The starting design is a 76-residue minibinder that lays three helices and part of its tail against a largely helical surface of a glutathione transferase from Branchiostoma.

Target sequence: MGCGASSSAQTAPAAKPQARNNMAPSAPPKVKLTYFDFRGRAEPIRLLLEAGGVKYEFNGISQEEWKNLKPMAITGGLPILEINDKPLGESLAIGRFVARKNDMTGADDFDAACCDMIVDNVNEIFFSKMAPVMFMPEEERPAALKKLVEEYMPAKFAILQKFADKNNNGHFVGNKLTWADVYFFSIFDLMKAHLPEEAFEMIKGKFVAPCPSFQKIIHTVKSNPGIAAYLKNREPPVTDA

Starting binder: SADDEGLTDEEKLQRRGERFADSILRLMRKEAEASGPDSELSALILLLAASPGFRNFLVQFYKFEFPDAEDPADLR

Predicted starting complex, target first:
């Protein structure tokens, strides 16, 4: 079950005065994250794993491999996280689990709920509202897309800004890194991966440059040693040219 | 369409993703033109619509968010 390394022979609460057997500390759990070889729903989970110093295998699969895997998928979709071969599905459930196991949900249950609230809002910006527009009849898409871009997204960023401004210490919640900070950063990380540089800079200029609290949070996330190393070493995104 | 004859399920999904992406880009250009040339939003939309990288993102987003192949003969 556990994500963290645990030494049964070396821990203070587990140590009885018994003859020392040659038991090595428990091996860290085997952790495998399966997703398509594409920066999408799994990328913020990878950032969380890296922030927690968790060793894991990323199993990037093809569409053909997914056809073979899908009948075995615990919730019928990707990503899937396996801890010692025990599967967990649903990207936000996975992210929450990793955050909880690695002390990235704040100081108490209310902080954890606030992190959930912010992550739910971030997920709507990138994943939940775009899909319905993409599948409605073509004649309805112009109005829906316009409303999404001109009304909905600015309103969501304004809401997030209120929370960031209220705390104003480089974190959305509490005084240390949480998955709310990481998931917020991932909006811009995913945009940087997929948008042309000029478009990305226009979006940053509109939403980040005028907001010192957002800038602080992005800096906090990028300064985390695990995340910084991952971002430096990560393969470039696949592009046509 | 006849263009799908002999294609694997993955190739059919790729083509469907491309049709999806091109429909979105066409829509974005139409909306940007309707908003007028001085709109900051219109400038952003046109920049995205002209980007091969963004087109590829839309193709990949479709394929990976909706990975199940459909019967290609019935979609023509």
């Amino acid at each position: 079950m556990g994500c963290g390394a645990s030494s049964s022979a070396q821990t203070a609460p587990a140590a009885k005065p018994q003859a020392r057997n040659n038991m090595a500390p428990s091996a860290p759990p085997k952790v495998k994250l399966t997703y398509f070889d594409f920066r999408g729903r799994a990328e913020p989970i990878r950032l969380l794993l890296e922030a927690g110093g968790v060793k894991y295998e990323f199993n990037g699969i093809s569409q053909e491999e997914w056809k073979n895997l899908k009948p075995m998928a615990i919730t019928g979709g990707l990503p899937i996280l396996e801890i010692n071969d025990k599967p967990l599905g649903e990207s936000l459930a996975i992210g929450r689990f990793v955050a909880r196991k690695n002390d990235m949900t704040g100081a108490d249950d209310f902080d954890a709920a606030c992190c959930d609230m912010i992550v739910d809002n971030v997920n709507e910006i990138f994943f939940s509202k775009m899909a319905p527009v993409m599948f409605m009849p073509e004649e309805e898409r112009p109005a829906a897309l316009k409303k999404l871009v001109e009304e909905y997204m600015p309103a969501k960023f304004a809401i997030l800004q209120k929370f960031a401004d209220k705390n104003n210490n480089g974190h959305f919640v509490g005084n240390k890194l949480t998955w709310a900070d990481v998931y917020f950063f991932s909006i811009f990380d995913l945009m940087k991966a997929h948008l042309p540089e000029e478009a990305f800079e226009m979006i940053k200029g509109k939403f980040v440059a005028p907001c010192p609290s957002f800038q602080k949070i992005i800096h906090t996330v990028k300064s985390n040693p695990g995340i910084a190393a991952y971002l430096k070493n990560r393969e470039p995104p696949v592009t046509d040219a | 369409s006849a263009d799908d004859e002999g294609l694997t399920d993955e190739e059919k999904l790729q083509r469907r993703g491309e049709r999806f992406a091109d429909s979105i880009l066409r829509l974005m250009r139409k909306e940007a033109e309707a908003s007028g040339p001085d709109s900051e939003l219109s400038a952003l939309i046109l920049l995205l619509a002209a980007s091969p990288g963004f087109r590829n993102f839309l193709v990949q987003f479709y394929k990976f968010e909706f990975p199940d192949a459909e019967d290609p003969a019935d979609l023509r």

The binder's first helix touches target Gln63, Met134 and Pro142. Its second sets leucines against target Val149 and the stretch from Leu195 to Ile203, and its third meets target Phe36, Phe38 and Arg41. Every structure here, like every gain, loss or lack of effect, is computed rather than measured.

What does asparagine in place of Leu41 do? Predicted binding is essentially unchanged. The leucine, in the second helix, rests against target Val149 and Glu150, whereas the asparagine hydrogen-bonds to target Lys206. The polar contact may offset the lost packing. The starting design remains the running best.

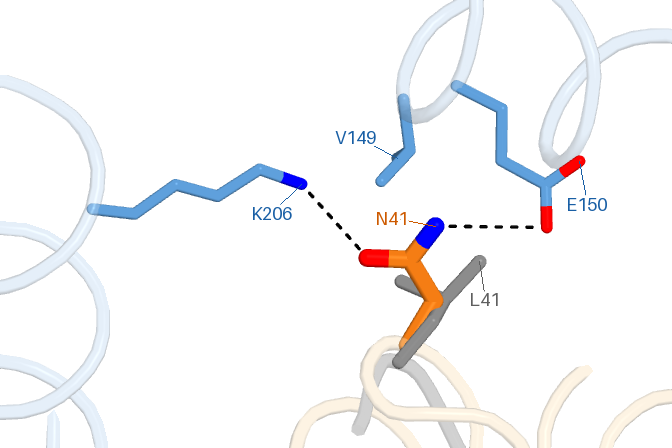
Asparagine (orange) in place of Leu41 (gray), with target Val149, Glu150 and Lys206 (blue). In every panel, a dashed line is a polar contact in that particular model; the text counts only contacts that most of the models share.

How does histidine in place of Leu47 fare? It underperforms in silico. Leu47 lies against target Glu198 and Ala199, and a more polar ring may fit there less well, though the variant's placement is too uncertain to tell. Leucine stays.

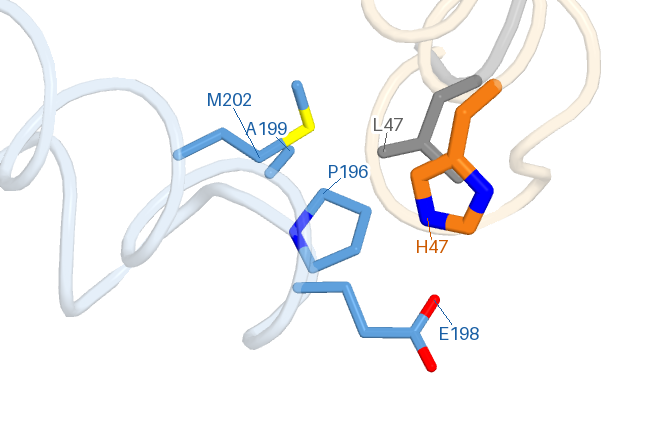
Histidine in place of Leu47, with target Pro196, Glu198, Ala199 and Met202.

What follows from phenylalanine in place of Leu58, in the third helix? Predicted binding is greatly reduced, and the substitution is dropped. Leu58 has no consistent target contact and the variant has no reliable pose, so contacts do not explain the loss. The larger ring might disturb the binder's own packing.

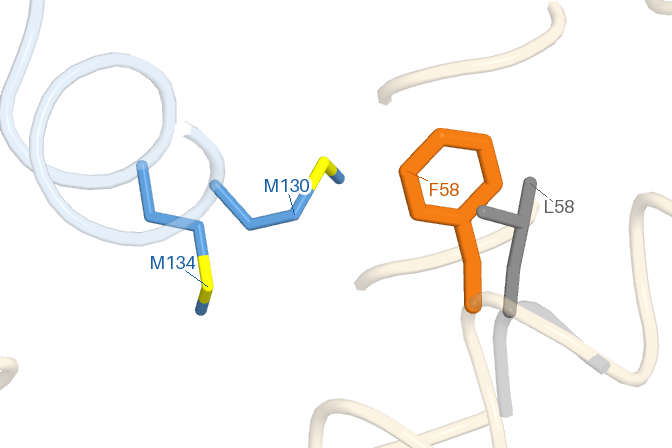
Phenylalanine in place of Leu58, with target Met130 and Met134.

And leucine in place of Phe64? The calculation disfavors it, so the running best stands. The phenylalanine sits against target Phe36, Phe38 and Gln63, while the leucine variant cannot be placed with confidence. Leucine may give up the ring's contacts without offering a suitable shape in return.

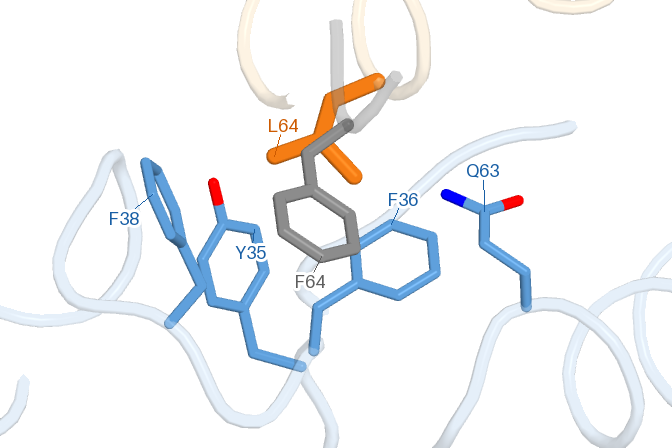
Leucine in place of Phe64, with target Tyr35, Phe36, Phe38 and Gln63.

What is the effect of phenylalanine in place of Glu65? It is predicted to be severely damaging and is set aside. This third-helix glutamate lies against target Arg41 and forms a salt bridge with it. No dependable pose emerges for the variant, but a neutral ring cannot keep that charge pairing, which is a likely cause.

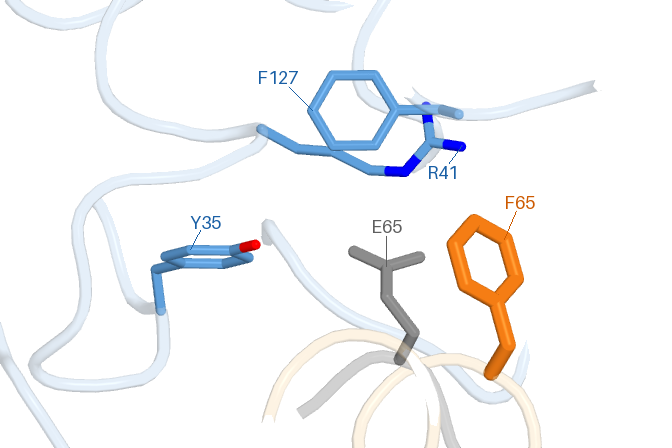
Phenylalanine in place of Glu65, with target Tyr35, Arg41 and Phe127.

What happens with glycine in place of Pro67, just past the third helix? Predicted binding stays about level, and proline is retained. The proline touches target Trp66, whereas glycine finds no lasting partner, which suggests that this contact contributes little.

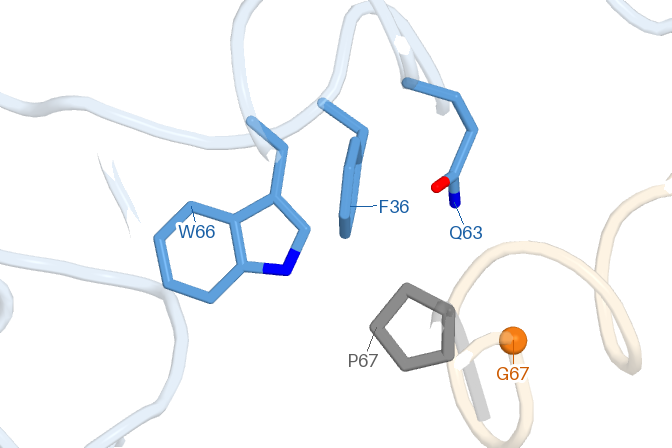
Glycine in place of Pro67, with target Phe36, Gln63 and Trp66.

How does valine in place of Phe64 compare? This variant is expected to be a much stronger binder and becomes the running best. Valine keeps the contacts with target Phe36 and Phe38 and exchanges target Gln63 for Tyr35. Elsewhere, binder Ile24 meets target Met134 as binder Phe61 leaves it, binder Lys63 settles against target Gln63, and binder Asp68 hydrogen-bonds to target Trp66. Since leucine is disfavored here, simply removing the ring is not enough. Valine's short side chain, branched close to the backbone, may let the whole binder seat better.

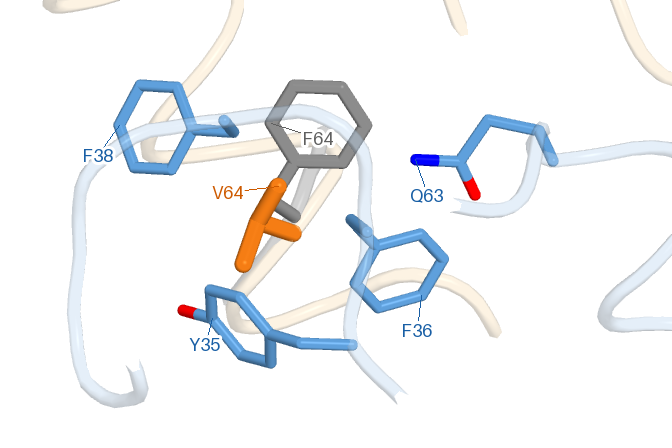
Valine in place of Phe64, with target Tyr35, Phe36, Phe38 and Gln63.

With Val64 carried forward, what does phenylalanine in place of Asp74 do? Predicted binding barely moves, so aspartate stays. This tail residue has no steady hold on the target, while the phenylalanine reaches target Met134 and makes a backbone hydrogen bond with target Arg141. These added contacts bring no evident benefit.

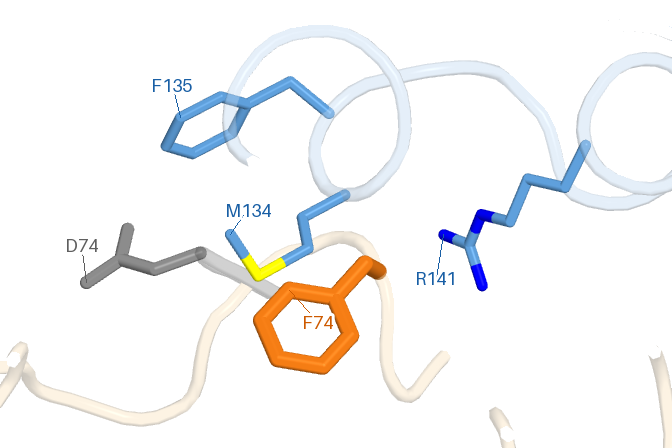
Phenylalanine in place of Asp74, with the old binder laid onto the new pose and target Met134, Phe135 and Arg141 drawn.

What about threonine in place of Ser51, in the loop between the second and third helices? Predicted binding is reduced, and serine is kept. Both residues touch target Pro196, but with threonine, binder Leu48 loses contact with target Leu195. The extra methyl group may crowd the turn and shift the neighboring helix.

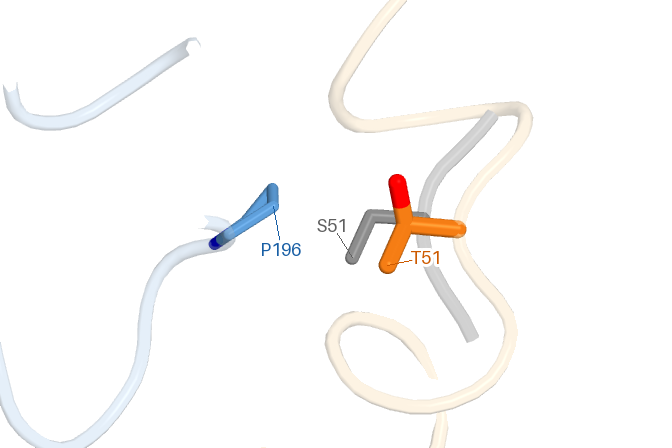
Threonine in place of Ser51, with target Pro196.

How does the design respond to phenylalanine in place of Leu44? The substitution is predicted to be tolerated, without gain, and is not adopted. Either side chain covers target Ala199, Met202 and Ile203, although binder Leu48 parts from target Ala199 in the variant. This nonpolar patch seems to accept extra bulk without rewarding it.

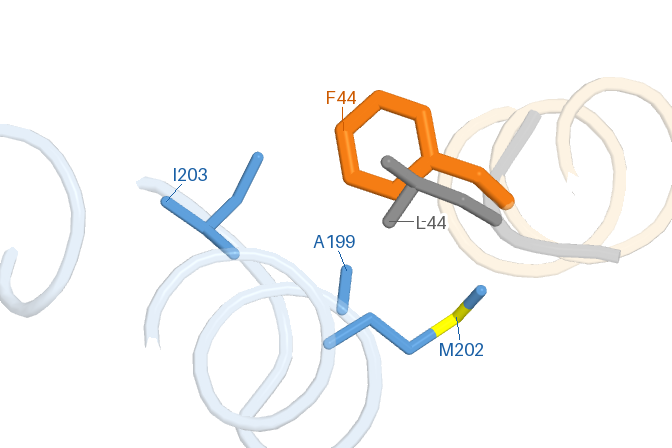
Phenylalanine in place of Leu44, with target Ala199, Met202 and Ile203.

What comes of tyrosine in place of Arg76, at the binder's C terminus? It performs about equally in silico, leaving the running best as it is. A backbone hydrogen bond with target Arg141 gives way to packing against target Phe135, perhaps an even trade.

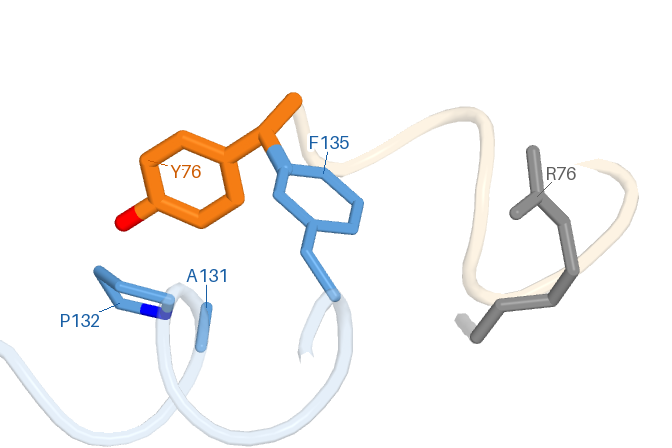
Tyrosine in place of Arg76, with the old binder overlaid on the new pose and target Ala131, Pro132 and Phe135 drawn.

And tyrosine in place of Phe57, in the third helix? Predicted binding is effectively unchanged, and phenylalanine remains. Both rings lie against target Phe38 and His194, so the added hydroxyl appears neither to help nor to interfere.

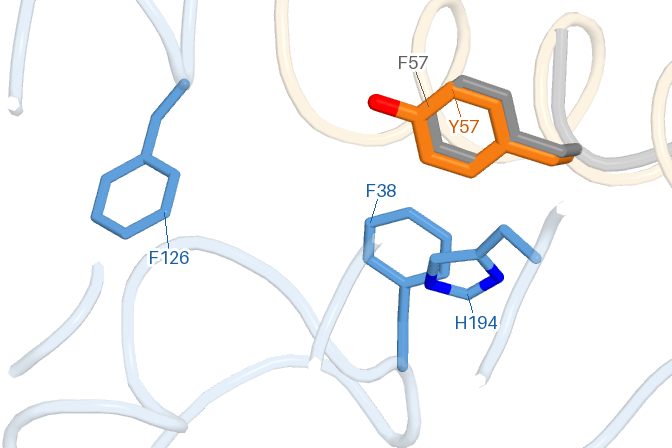
Tyrosine in place of Phe57, with target Phe38, Phe126 and His194.

How does isoleucine in place of Leu47 fare? The calculation has no clear preference, so leucine stays. Isoleucine preserves the contacts with target Glu198 and Ala199 and also reaches target Pro196. Together with the histidine trial, this suggests that aliphatic character matters more here than exact branching.

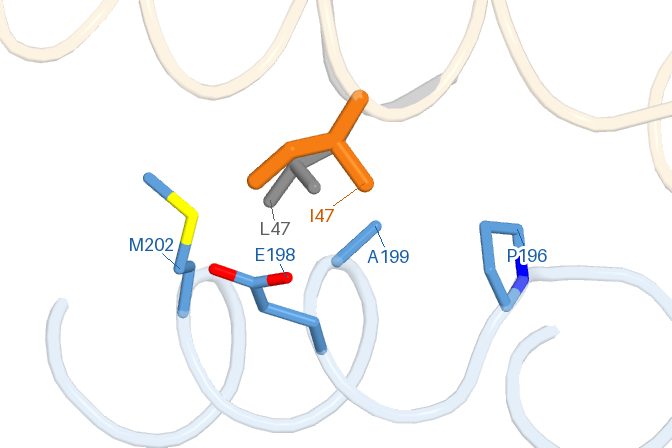
Isoleucine in place of Leu47, with target Pro196, Glu198, Ala199 and Met202.

What does arginine in place of Leu75 do? It is predicted to be neutral and is not carried forward. The leucine leans on target Phe135, which the arginine only grazes, while binder Phe61 gains contact with target Phe127. That gain may compensate, or the tail contact may matter little.

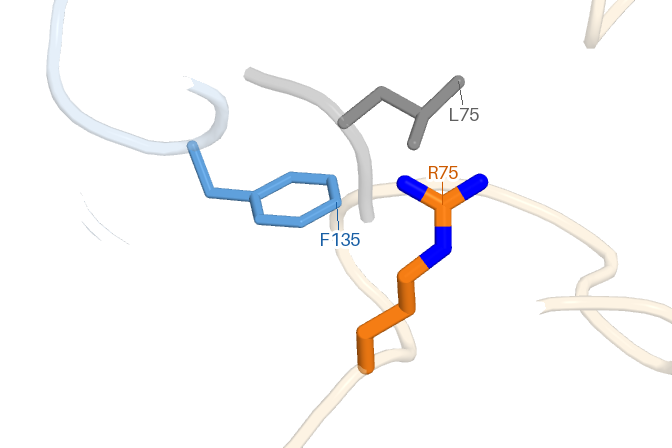
Arginine in place of Leu75, with the old binder superimposed on the new pose and target Phe135 drawn.

What is the effect of phenylalanine in place of Glu65 when Val64 is present? This variant is expected to be a far weaker binder, and glutamate is kept. The salt bridge to target Arg41 is no longer possible, and the modelled pose is unreliable. A large loss in both backgrounds supports a role for that charge pair.

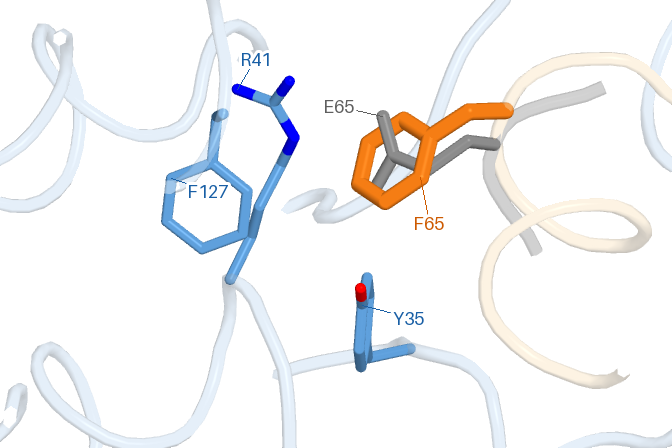
Phenylalanine in place of Glu65, with target Tyr35, Arg41 and Phe127.

What happens with phenylalanine in place of Ile45, in the second helix? Predicted binding is improved, making this the running best. Isoleucine has no consistent target contact, but phenylalanine reaches target Leu145 and Val149. Binder Glu40 also gains a salt bridge with target Lys206, while binder Leu48 loses target Leu195. The longer side chain probably helps by covering nonpolar surface beyond isoleucine's reach.

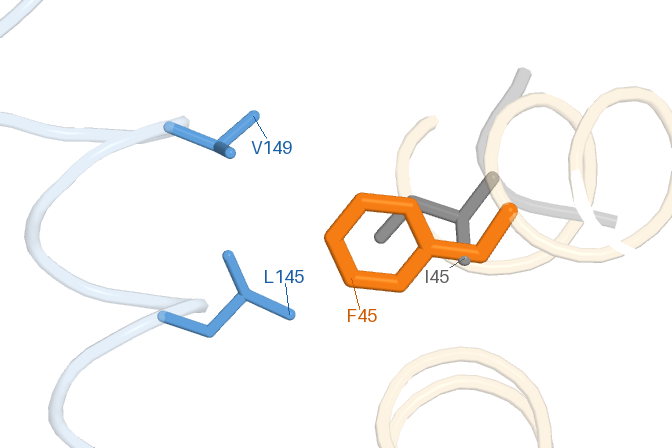
Phenylalanine in place of Ile45, with target Leu145 and Val149.

The best design overall carries Phe45 and Val64. It far outperforms the start in silico, and its interface is predicted with confidence.

Final binder: SADDEGLTDEEKLQRRGERFADSILRLMRKEAEASGPDSELSALFLLLAASPGFRNFLVQFYKVEFPDAEDPADLR

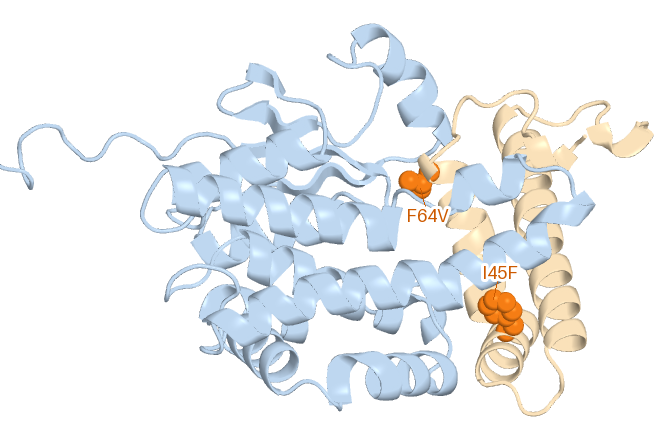
The whole final complex, with the target pale blue, the binder pale orange, and binder Phe45 and Val64 as orange spheres.

Against this target, the predictions favor well-fitted nonpolar side chains supported by charge pairs. At binder position 64 they prefer compact valine to phenylalanine or leucine against target Tyr35, Phe36 and Phe38, with glutamate beside it at 65 to pair with target Arg41. On the second helix they favor phenylalanine at 45 for target Leu145 and Val149, leucine or phenylalanine at 44 for target Ala199 and Met202, and leucine or isoleucine at 47. Either phenylalanine or tyrosine serves at 57, against target Phe38 and His194.

Binder positions 41, 67 and 74 to 76 accept the substitutions tried without predicted gain. The calculations argue against histidine at 47, threonine at 51, leucine at 64 and, most strongly, phenylalanine at 58 or 65.